Mutating a nanobody against a Ceratobasidium theobromae cyanovirin-N domain protein

The surface covered by this nanobody spanned loops, strands and the C-terminal end of its target, a cyanovirin-N domain-containing protein from Ceratobasidium theobromae. All structures and binding effects described here were predicted by computer, and none was measured in a laboratory.

Target sequence: MHFTSFLTLVGASLFAASGVQAANFGSTCSNIYLSGTTLTATCTKVKGSPTTTSLDLNNCIINNQGIPLCKVGGNFAASCSGCYLDSSVYTQMWCTCNGGVGPHSASIVLNNCVSNLDGVLSCP

Starting nanobody: QVQLQESGGGLVQAGGSLRLSCAASGNIEGIYDMGWYRQAPGKEREFVAAISWSGRAIYADSVKGRFTISRDNAKNTVYLQMNSLKPEDTAVYYCASNSYLYWGQGTQVTVSS

Structure prediction before any mutation:
């Protein structure tokens, strides 16, 4: 795997510009799935067994004129619908979002918005 | 990469107070959540408190009402105000960030009876 240097910064931007160094719940959580706007995962704690935790992504995401962005209390589902997780990049969420020119497909990398705080999913 | 450096530990009598700091340096644009964990000799490291970028805090039950976590995002620093300290609070306190991706080296807190 030529992109094996999880620690090197040189030439690292192999994933789009999305930050592997952001909130980063994806590195410490498994069994990640989406039901409506609720994200559920099994997340590690420093002490004890992993716990299943859920987070309403309306608390974490805004629809900025058709572009989903991380924003506390953004209530993105007022104008986005049909959300699902990408089958290959399991922290990427796709939705149909209304912008200034009608609905279109849009995505956001949840790993940039969602943290694991000792077994609890949390917004930025 | 990000480096986390704790400070403010020391020896204090029971009932006293200490304030810990954790300063982040390096590629700090990627720092979001920050938190405090502690490890007493012979015990597992345990959660103390965490705070999101926007300031939402959570606490372990054993410290609620006595400890307050806060952050100054302009300084990329998180604080732990520890009041009403008890001997059982004696531990090395570690700062962590971004879902445990980054850890500091720890600062010793010793609470004498």
């Amino acid at each position: 795997m030529h992109f094996t240097s999880f620690l090197t910064l040189v030439g690292a931007s192999l994933f789009a510009a999305s930050g592997v160094q952001a909130a980063n719940f994806g590195s410490t959580c498994s069994n990640i799935y989406l039901s409506g706007t609720t994200l559920t995962a099994t997340c590690t704690k420093v002490k004890g067994s992993p716990t299943t935790t859920s987070l309403d992504l309306n608390n974490c995401i805004i629809n900025n004129q058709g572009i989903p962005l991380c924003k506390v209390g953004g209530n993105f589902a007022a104008s986005c619908s049909g959300c699902y997780l990408d089958s290959s990049v399991y922290t990427q969420m796709w939705c149909t979002c209304n912008g200034g020119v009608g609905p279109h497909s849009a995505s956001i990398v949840l790993n940039n918005c969602v943290s694991n705080l000792d077994g609890v999913l949390s917004c930025p | 990469q990000v480096q986390l450096q704790e400070s403010g530990g020391g020896l204090v009598q029971a009932g006293g107070s200490l304030r810990l700091s954790c300063a982040a340096s390096g590629n700090i644009e990627g720092i979001y959540d920050m938190g405090w964990y502690r490890q007493a000799p012979g015990k597992e490291r345990e959660f103390v408190a965490a705070i999101s970028w926007s300031g939402r805090a959570i606490y372990a039950d054993s410290v609620k009402g006595r400890f307050t976590i806060s952050r100054d995002n302009a300084k990329n620093t998180v604080y732990l105000q520890m009041n009403s300290l008890k001997p059982e609070d004696t531990a090395v306190y570690y700062c962590a960030s971004n879902s445990y991706l980054y850890w500091g080296q720890g600062t010793q807190v010793t609470v004498s009876s």

Residues are numbered sequentially along each chain, with no antibody numbering scheme. In the starting model, the binder's CDR3 reached target A22, A23, T28, T44 to V46, N116 and D118. CDR1 and CDR2 covered target S115, L117, S122 and P124, while framework residues lay against target V46, K47 and D118. Every mutation below was made in the binder.

Trial 1. S54→P in CDR2 and Y100→I in CDR3 were predicted to impair binding severely. S54 had hydrogen-bonded to the backbone of target P124. Y100 had rested against target T28, K45, V46 and D118, with hydrogen bonds to T44 and D118. Neither new side chain can form such bonds, a plausible cause, but the variant could not be placed reliably and neither mutation was tested alone.

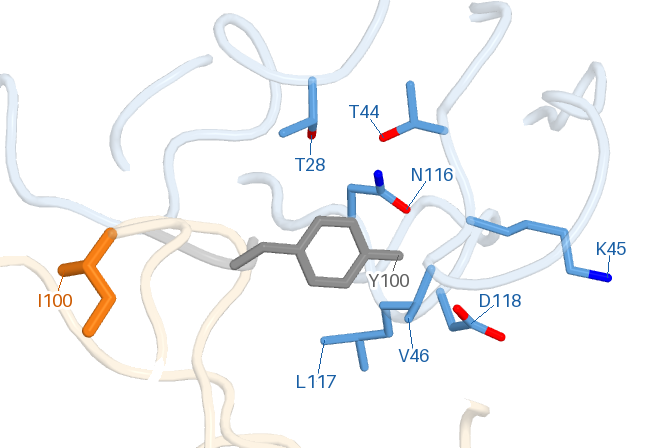
Y100→I laid onto the earlier pose near target T28, T44, V46 and D118, with the old side chain gray, the new one orange and target residues blue. Throughout, dashed lines are the polar contacts of just the one model drawn; the discussion ignores those that don't recur across predictions.

Trial 2. With I58→F in CDR2 and S99→N in CDR3, predicted affinity was far lower. I58 had leaned on target L117, and S99 had hydrogen-bonded to the backbone of target A23 and N116. Both replacements are bulkier and may have crowded these close contacts, though no dependable pose emerged to show it.

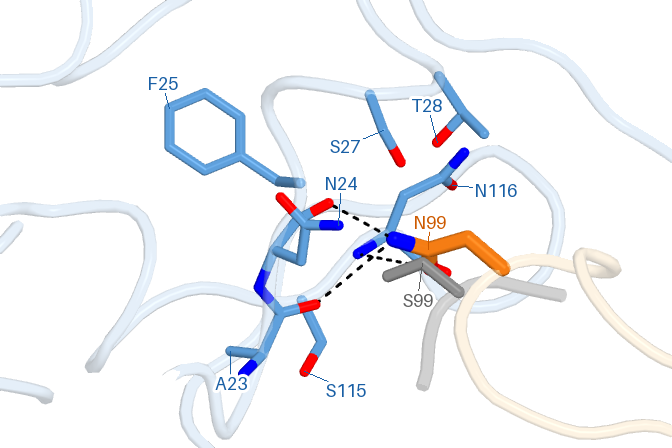
S99→N beside target A23, N24, F25 and N116.

Trial 3. L101→M and Y102→W, both in CDR3, made the modelled interaction weaker. L101 had only grazed target N24, and Y102 had no lasting contact. The variant's position on the target was uncertain, and the old contacts do not explain the loss.

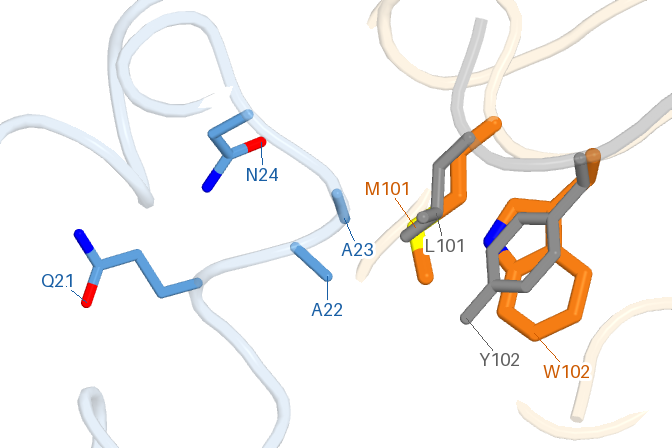
L101→M and Y102→W with target Q21 to N24.

Trial 4. The variant carrying R56→W in CDR2 and N98→Y in CDR3 was inferior by the score. R56 had hydrogen-bonded to target S122, and N98 to the backbone of target A22. Large rings may have been unable to reproduce those bonds, but the model settled on no clear arrangement.

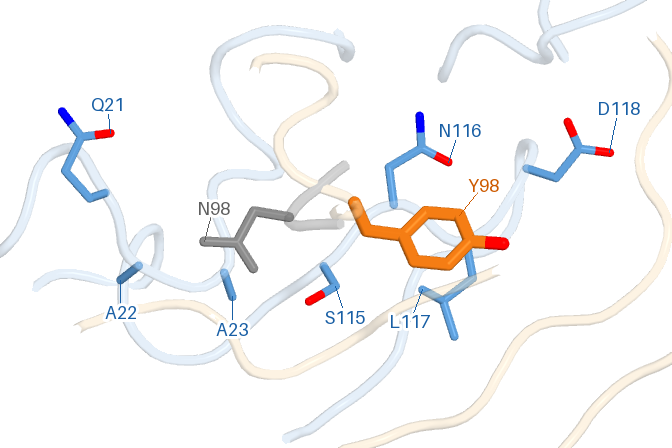
N98→Y overlaid on the earlier pose, near target A22, A23 and N116.

Trial 5. Y32→R in CDR1, together with Y100→V, was predicted to bind much more weakly. The ring of Y32 had covered target A23 and P124, a nonpolar patch that offers little to a charged side chain. Valine, meanwhile, lacks the reach and hydroxyl of Y100. Either change could have been responsible, and no trustworthy pose was found.

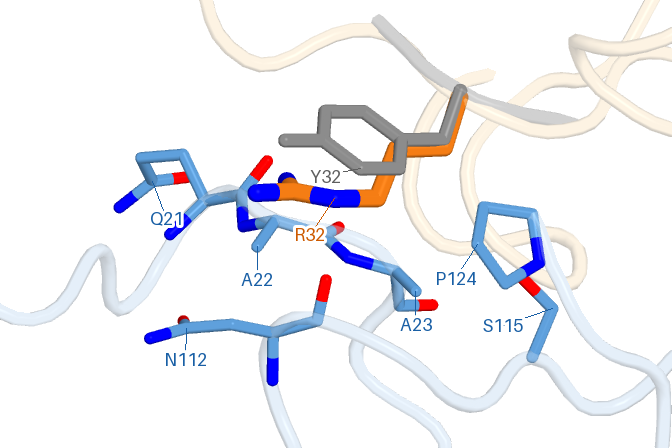
Y32→R superimposed on the earlier pose, near target A23, N112 and P124.

Trial 6. N98→F alone lowered predicted affinity. Phenylalanine cannot replace the asparagine's hydrogen bond to the backbone of target A22, and the complex became uncertain. This single mutation suggested that a ring was a poor substitute for the small amide.

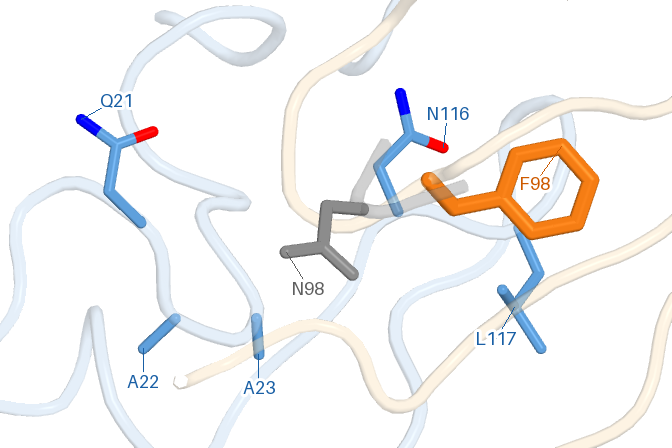
N98→F laid onto the earlier pose, near target A22, A23 and N116.

Trial 7. The modelled interaction became far weaker with R56→E and N98→W. The residues that had bonded to target S122 and A22 were again replaced, and no reliable pose resulted. The drop exceeded that in trial 4, but the charge reversal and the larger ring could not be separated.

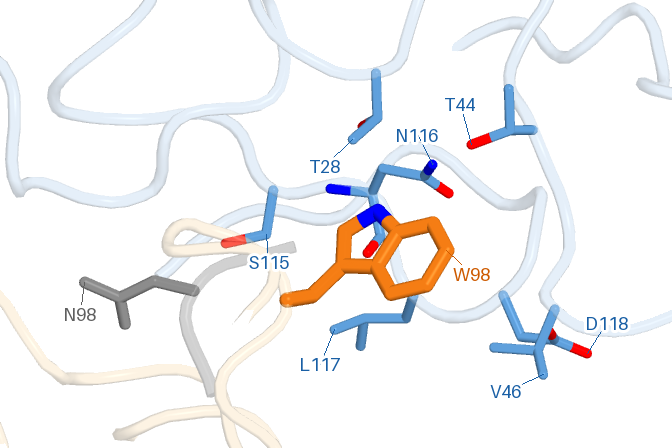
N98→W overlaid on the earlier pose, with target T28, N116, L117 and D118.

Trial 8. D33→E in CDR1 and W53→R in CDR2 sharply reduced predicted affinity. D33 had hydrogen-bonded to target S115 and nestled against L117, while W53 had lain on target P124. The pair lengthened an acid and swapped a ring for a positive charge, leaving the binder without a well-defined position.

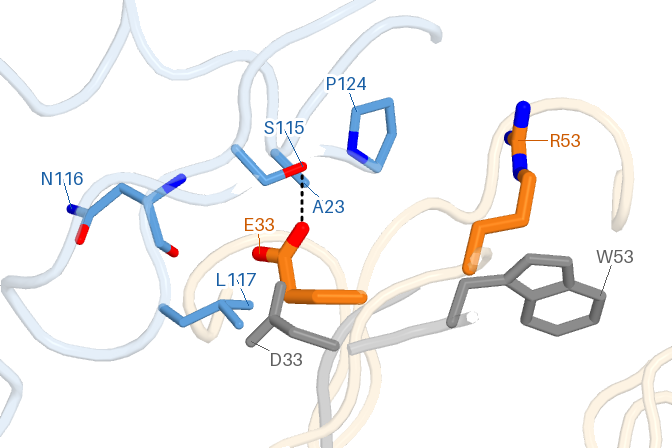
D33→E and W53→R near target S115, L117 and P124.

Trial 9. G30→R in CDR1 was predicted to bind far more tightly, and it became the best design so far. G30 had just brushed target Q21 and A22, and the arginine made no persistent contact. Binder E29 gained a contact with target Q21, while Y100 stopped resting against target K45 and D118. These changes hardly explain so large a gain. Replacing a flexible glycine may have steadied the loop.

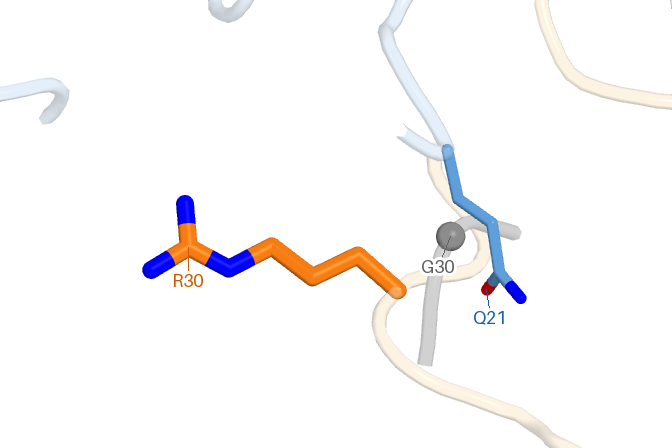
G30→R beside target Q21.

Trial 10. Y32→W, added to the R30 design, was predicted to impair binding greatly. In this background Y32 only skimmed target Q21, so there was little direct contact to lose. The variant yielded no convincing pose, and the cause remained unclear.

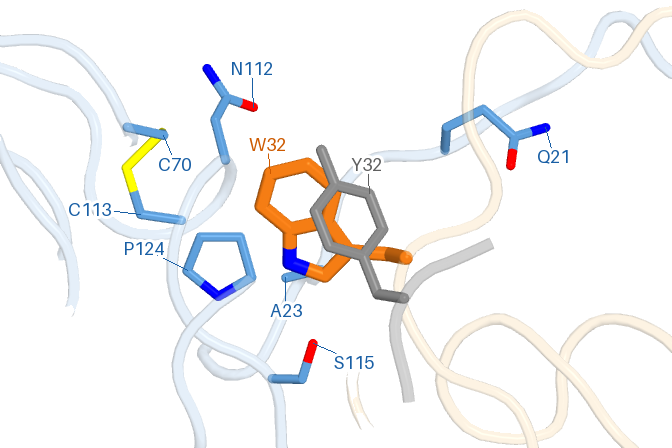
Y32→W with target Q21, A23, N112 and P124.

Trial 11. With D33→E alone, predicted affinity was much lower. Glutamate keeps the charge but adds a methylene, which may have disturbed the hydrogen bond to target S115 and the fit against L117. No firm pose confirmed this, but the mutation could by itself have accounted for the loss in trial 8.

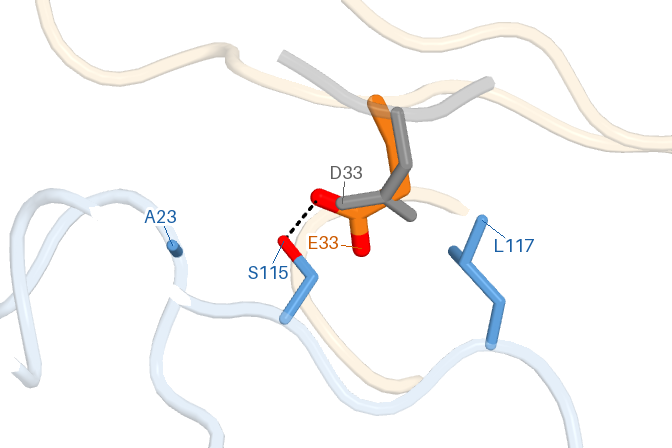
D33→E near target A23, S115 and L117.

Trial 12. Y32→W combined with Y100→R strengthened the modelled interaction, and both joined R30 in the best design so far. Where Y32 had scarcely reached the target, W32 lay against target A22, A23, C113 and P124 and hydrogen-bonded to the backbone of Q21 and N112. R100 gave up the tyrosine's contacts with target T28 and V46 but kept its bond to the T44 backbone. It also bonded to the T44 side chain, touched K45 and formed a salt bridge with D118. Since W32 alone had been unfavorable, its effect evidently depended on position 100, although R100 was never tested separately.

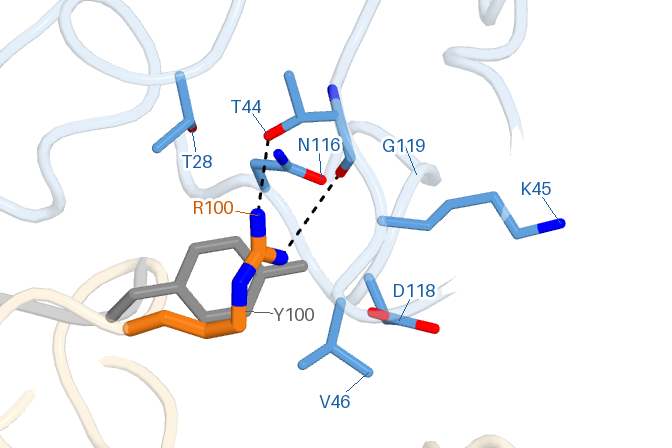
Y100→R among target T44, K45, V46 and D118.

Trial 13. The S99→Q variant was far inferior by the score. S99 had sat against target N24 and N116, hydrogen-bonding to the backbone of A23 and N116. Glutamine is also polar, so its length was the likelier problem, as size may have been for asparagine in trial 2. The model could not position this variant with confidence.

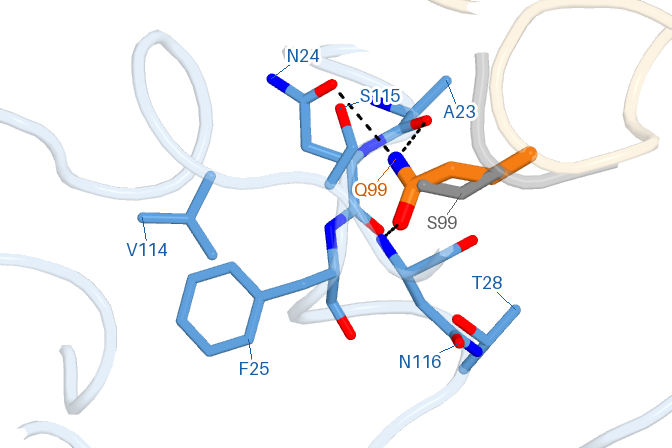
S99→Q near target A23, N24, F25 and N116.

Trial 14. W32→F and R100→H raised predicted affinity, and both were carried forward with R30. F32 lost the tryptophan's hydrogen bonds and settled against target A22, N24 and N112. H100 gave up the salt bridge, but kept a hydrogen bond to target T44 and restored ring contacts with T28 and V46. Elsewhere, binder Y37 bonded to target D118, and S99 to target N24 and the F25 backbone. Binder E29 and R30 lost backbone bonds to target Q21, and W53 left target P124. The smaller residues may have let CDR3 seat better, but neither could be credited alone.

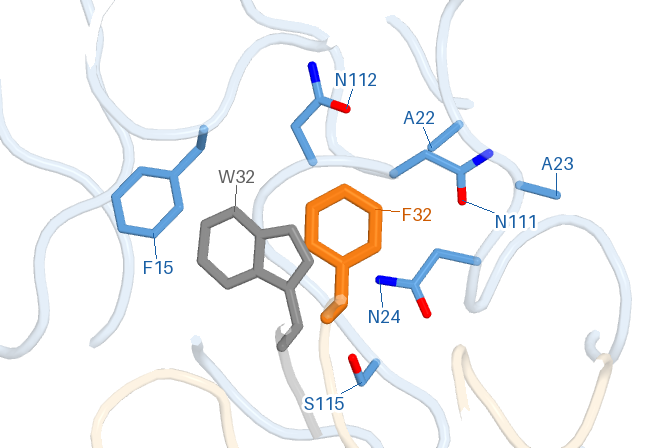
W32→F beside target A22, N24 and N112.

Trial 15. N98→E was predicted to weaken binding substantially. N98 had by now been bonding to the backbone of target A23, whereas E98 touched A22 and bonded to N24. Binder F32 moved from target N24 to A23, and S99 lost its hold on N24. Glutamate cannot donate a hydrogen bond as an amide does, and it appeared to gain its new partner at its neighbors' expense.

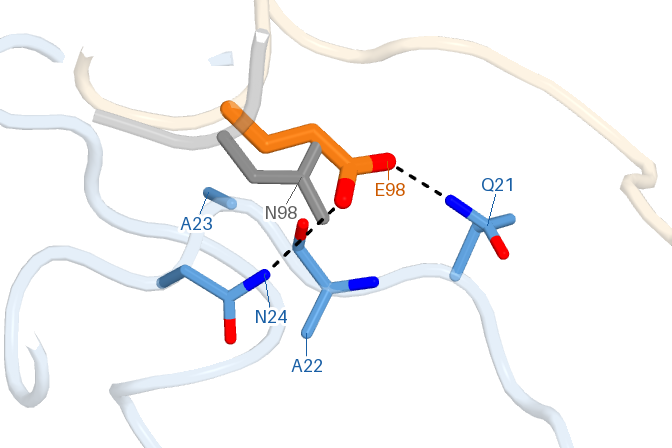
N98→E with target A22, A23 and N24.

Trial 16. F32→Y with H100→L made the modelled interaction much weaker. The pose shifted, and Y32 kept target A22 and N112 while exchanging N24 for A23 and P124. L100 retained only target V46, losing T28 and the T44 hydrogen bond. Binder N27, W53 and N98 gained contacts, but S99 lost its bond to target N24 and L101 left target S27. The nonpolar residue at 100 echoed trials 1 and 5, though each time another mutation accompanied it.

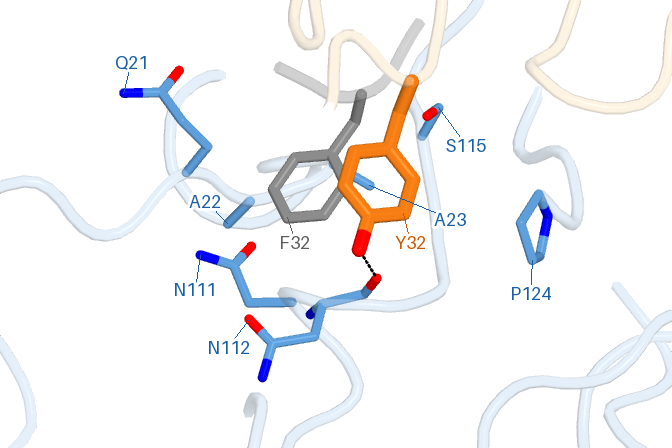
F32→Y near target A22, A23, N112 and P124.

Trial 17. S54→D and S99→Y were predicted to bind far more weakly. S54 had bonded to the backbone of target P124, the last residue of the chain shown, whose terminal carboxylate could repel an aspartate. S99 had been enclosed by hydrogen bonds to target N24, F25, T28 and N116, probably leaving little room for a ring. With no credible pose, both explanations remained tentative.

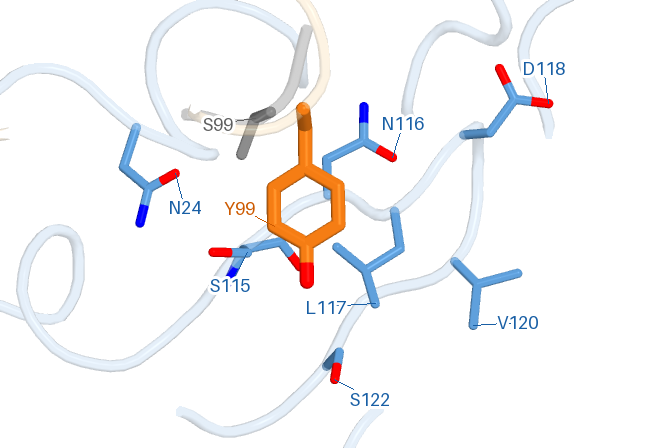
S99→Y laid onto the earlier pose, near target N24, N116 and L117.

The best design overall came from trial 14 and differed from the start by G30→R, Y32→F and Y100→H. Its interface was modelled with confidence, and its predicted affinity was far higher than that of the starting nanobody.

Final nanobody: QVQLQESGGGLVQAGGSLRLSCAASGNIERIFDMGWYRQAPGKEREFVAAISWSGRAIYADSVKGRFTISRDNAKNTVYLQMNSLKPEDTAVYYCASNSHLYWGQGTQVTVSS

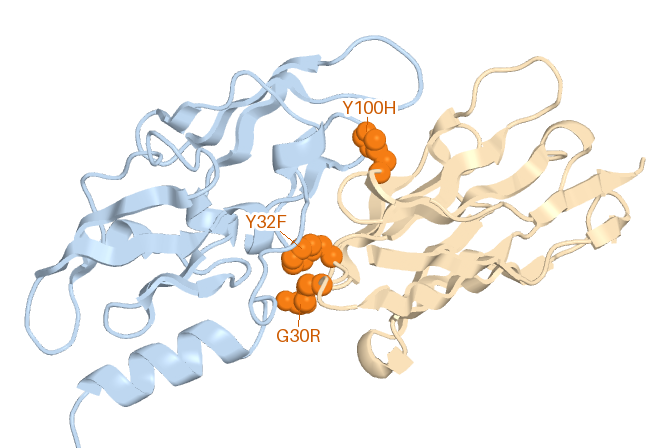
The final complex, with the target pale blue, the binder pale orange and side chains that differ from the start as orange spheres.

Against this target, the predictions favored short polar side chains at the close contacts: binder D33 at target S115, N98 at the A23 backbone, and S99 between N24 and N116. Binder position 100 did best with a side chain able to hydrogen-bond to target T44, as histidine did while also covering T28 and V46. Position 32 was best filled by phenylalanine against target A22, N24 and N112, in combination with H100. Arginine was preferred to glycine at 30, apparently for an indirect reason.

The favored design also kept binder A50 and I58 on hydrophobic target L117, S54 and R56 bonded to target P124 and S122, and framework Y37, F47, R45 and W103 around target D118 and V46. Binder E46 formed a salt bridge with target K47. The predictions argued against lengthening D33, enlarging S99, or putting a ring or an acid at 98. Less directly, they disfavored aliphatic residues at 100. Positions 32 and 100 were best judged as a pair, since the same mutation at 32 gave opposite outcomes with different residues at 100.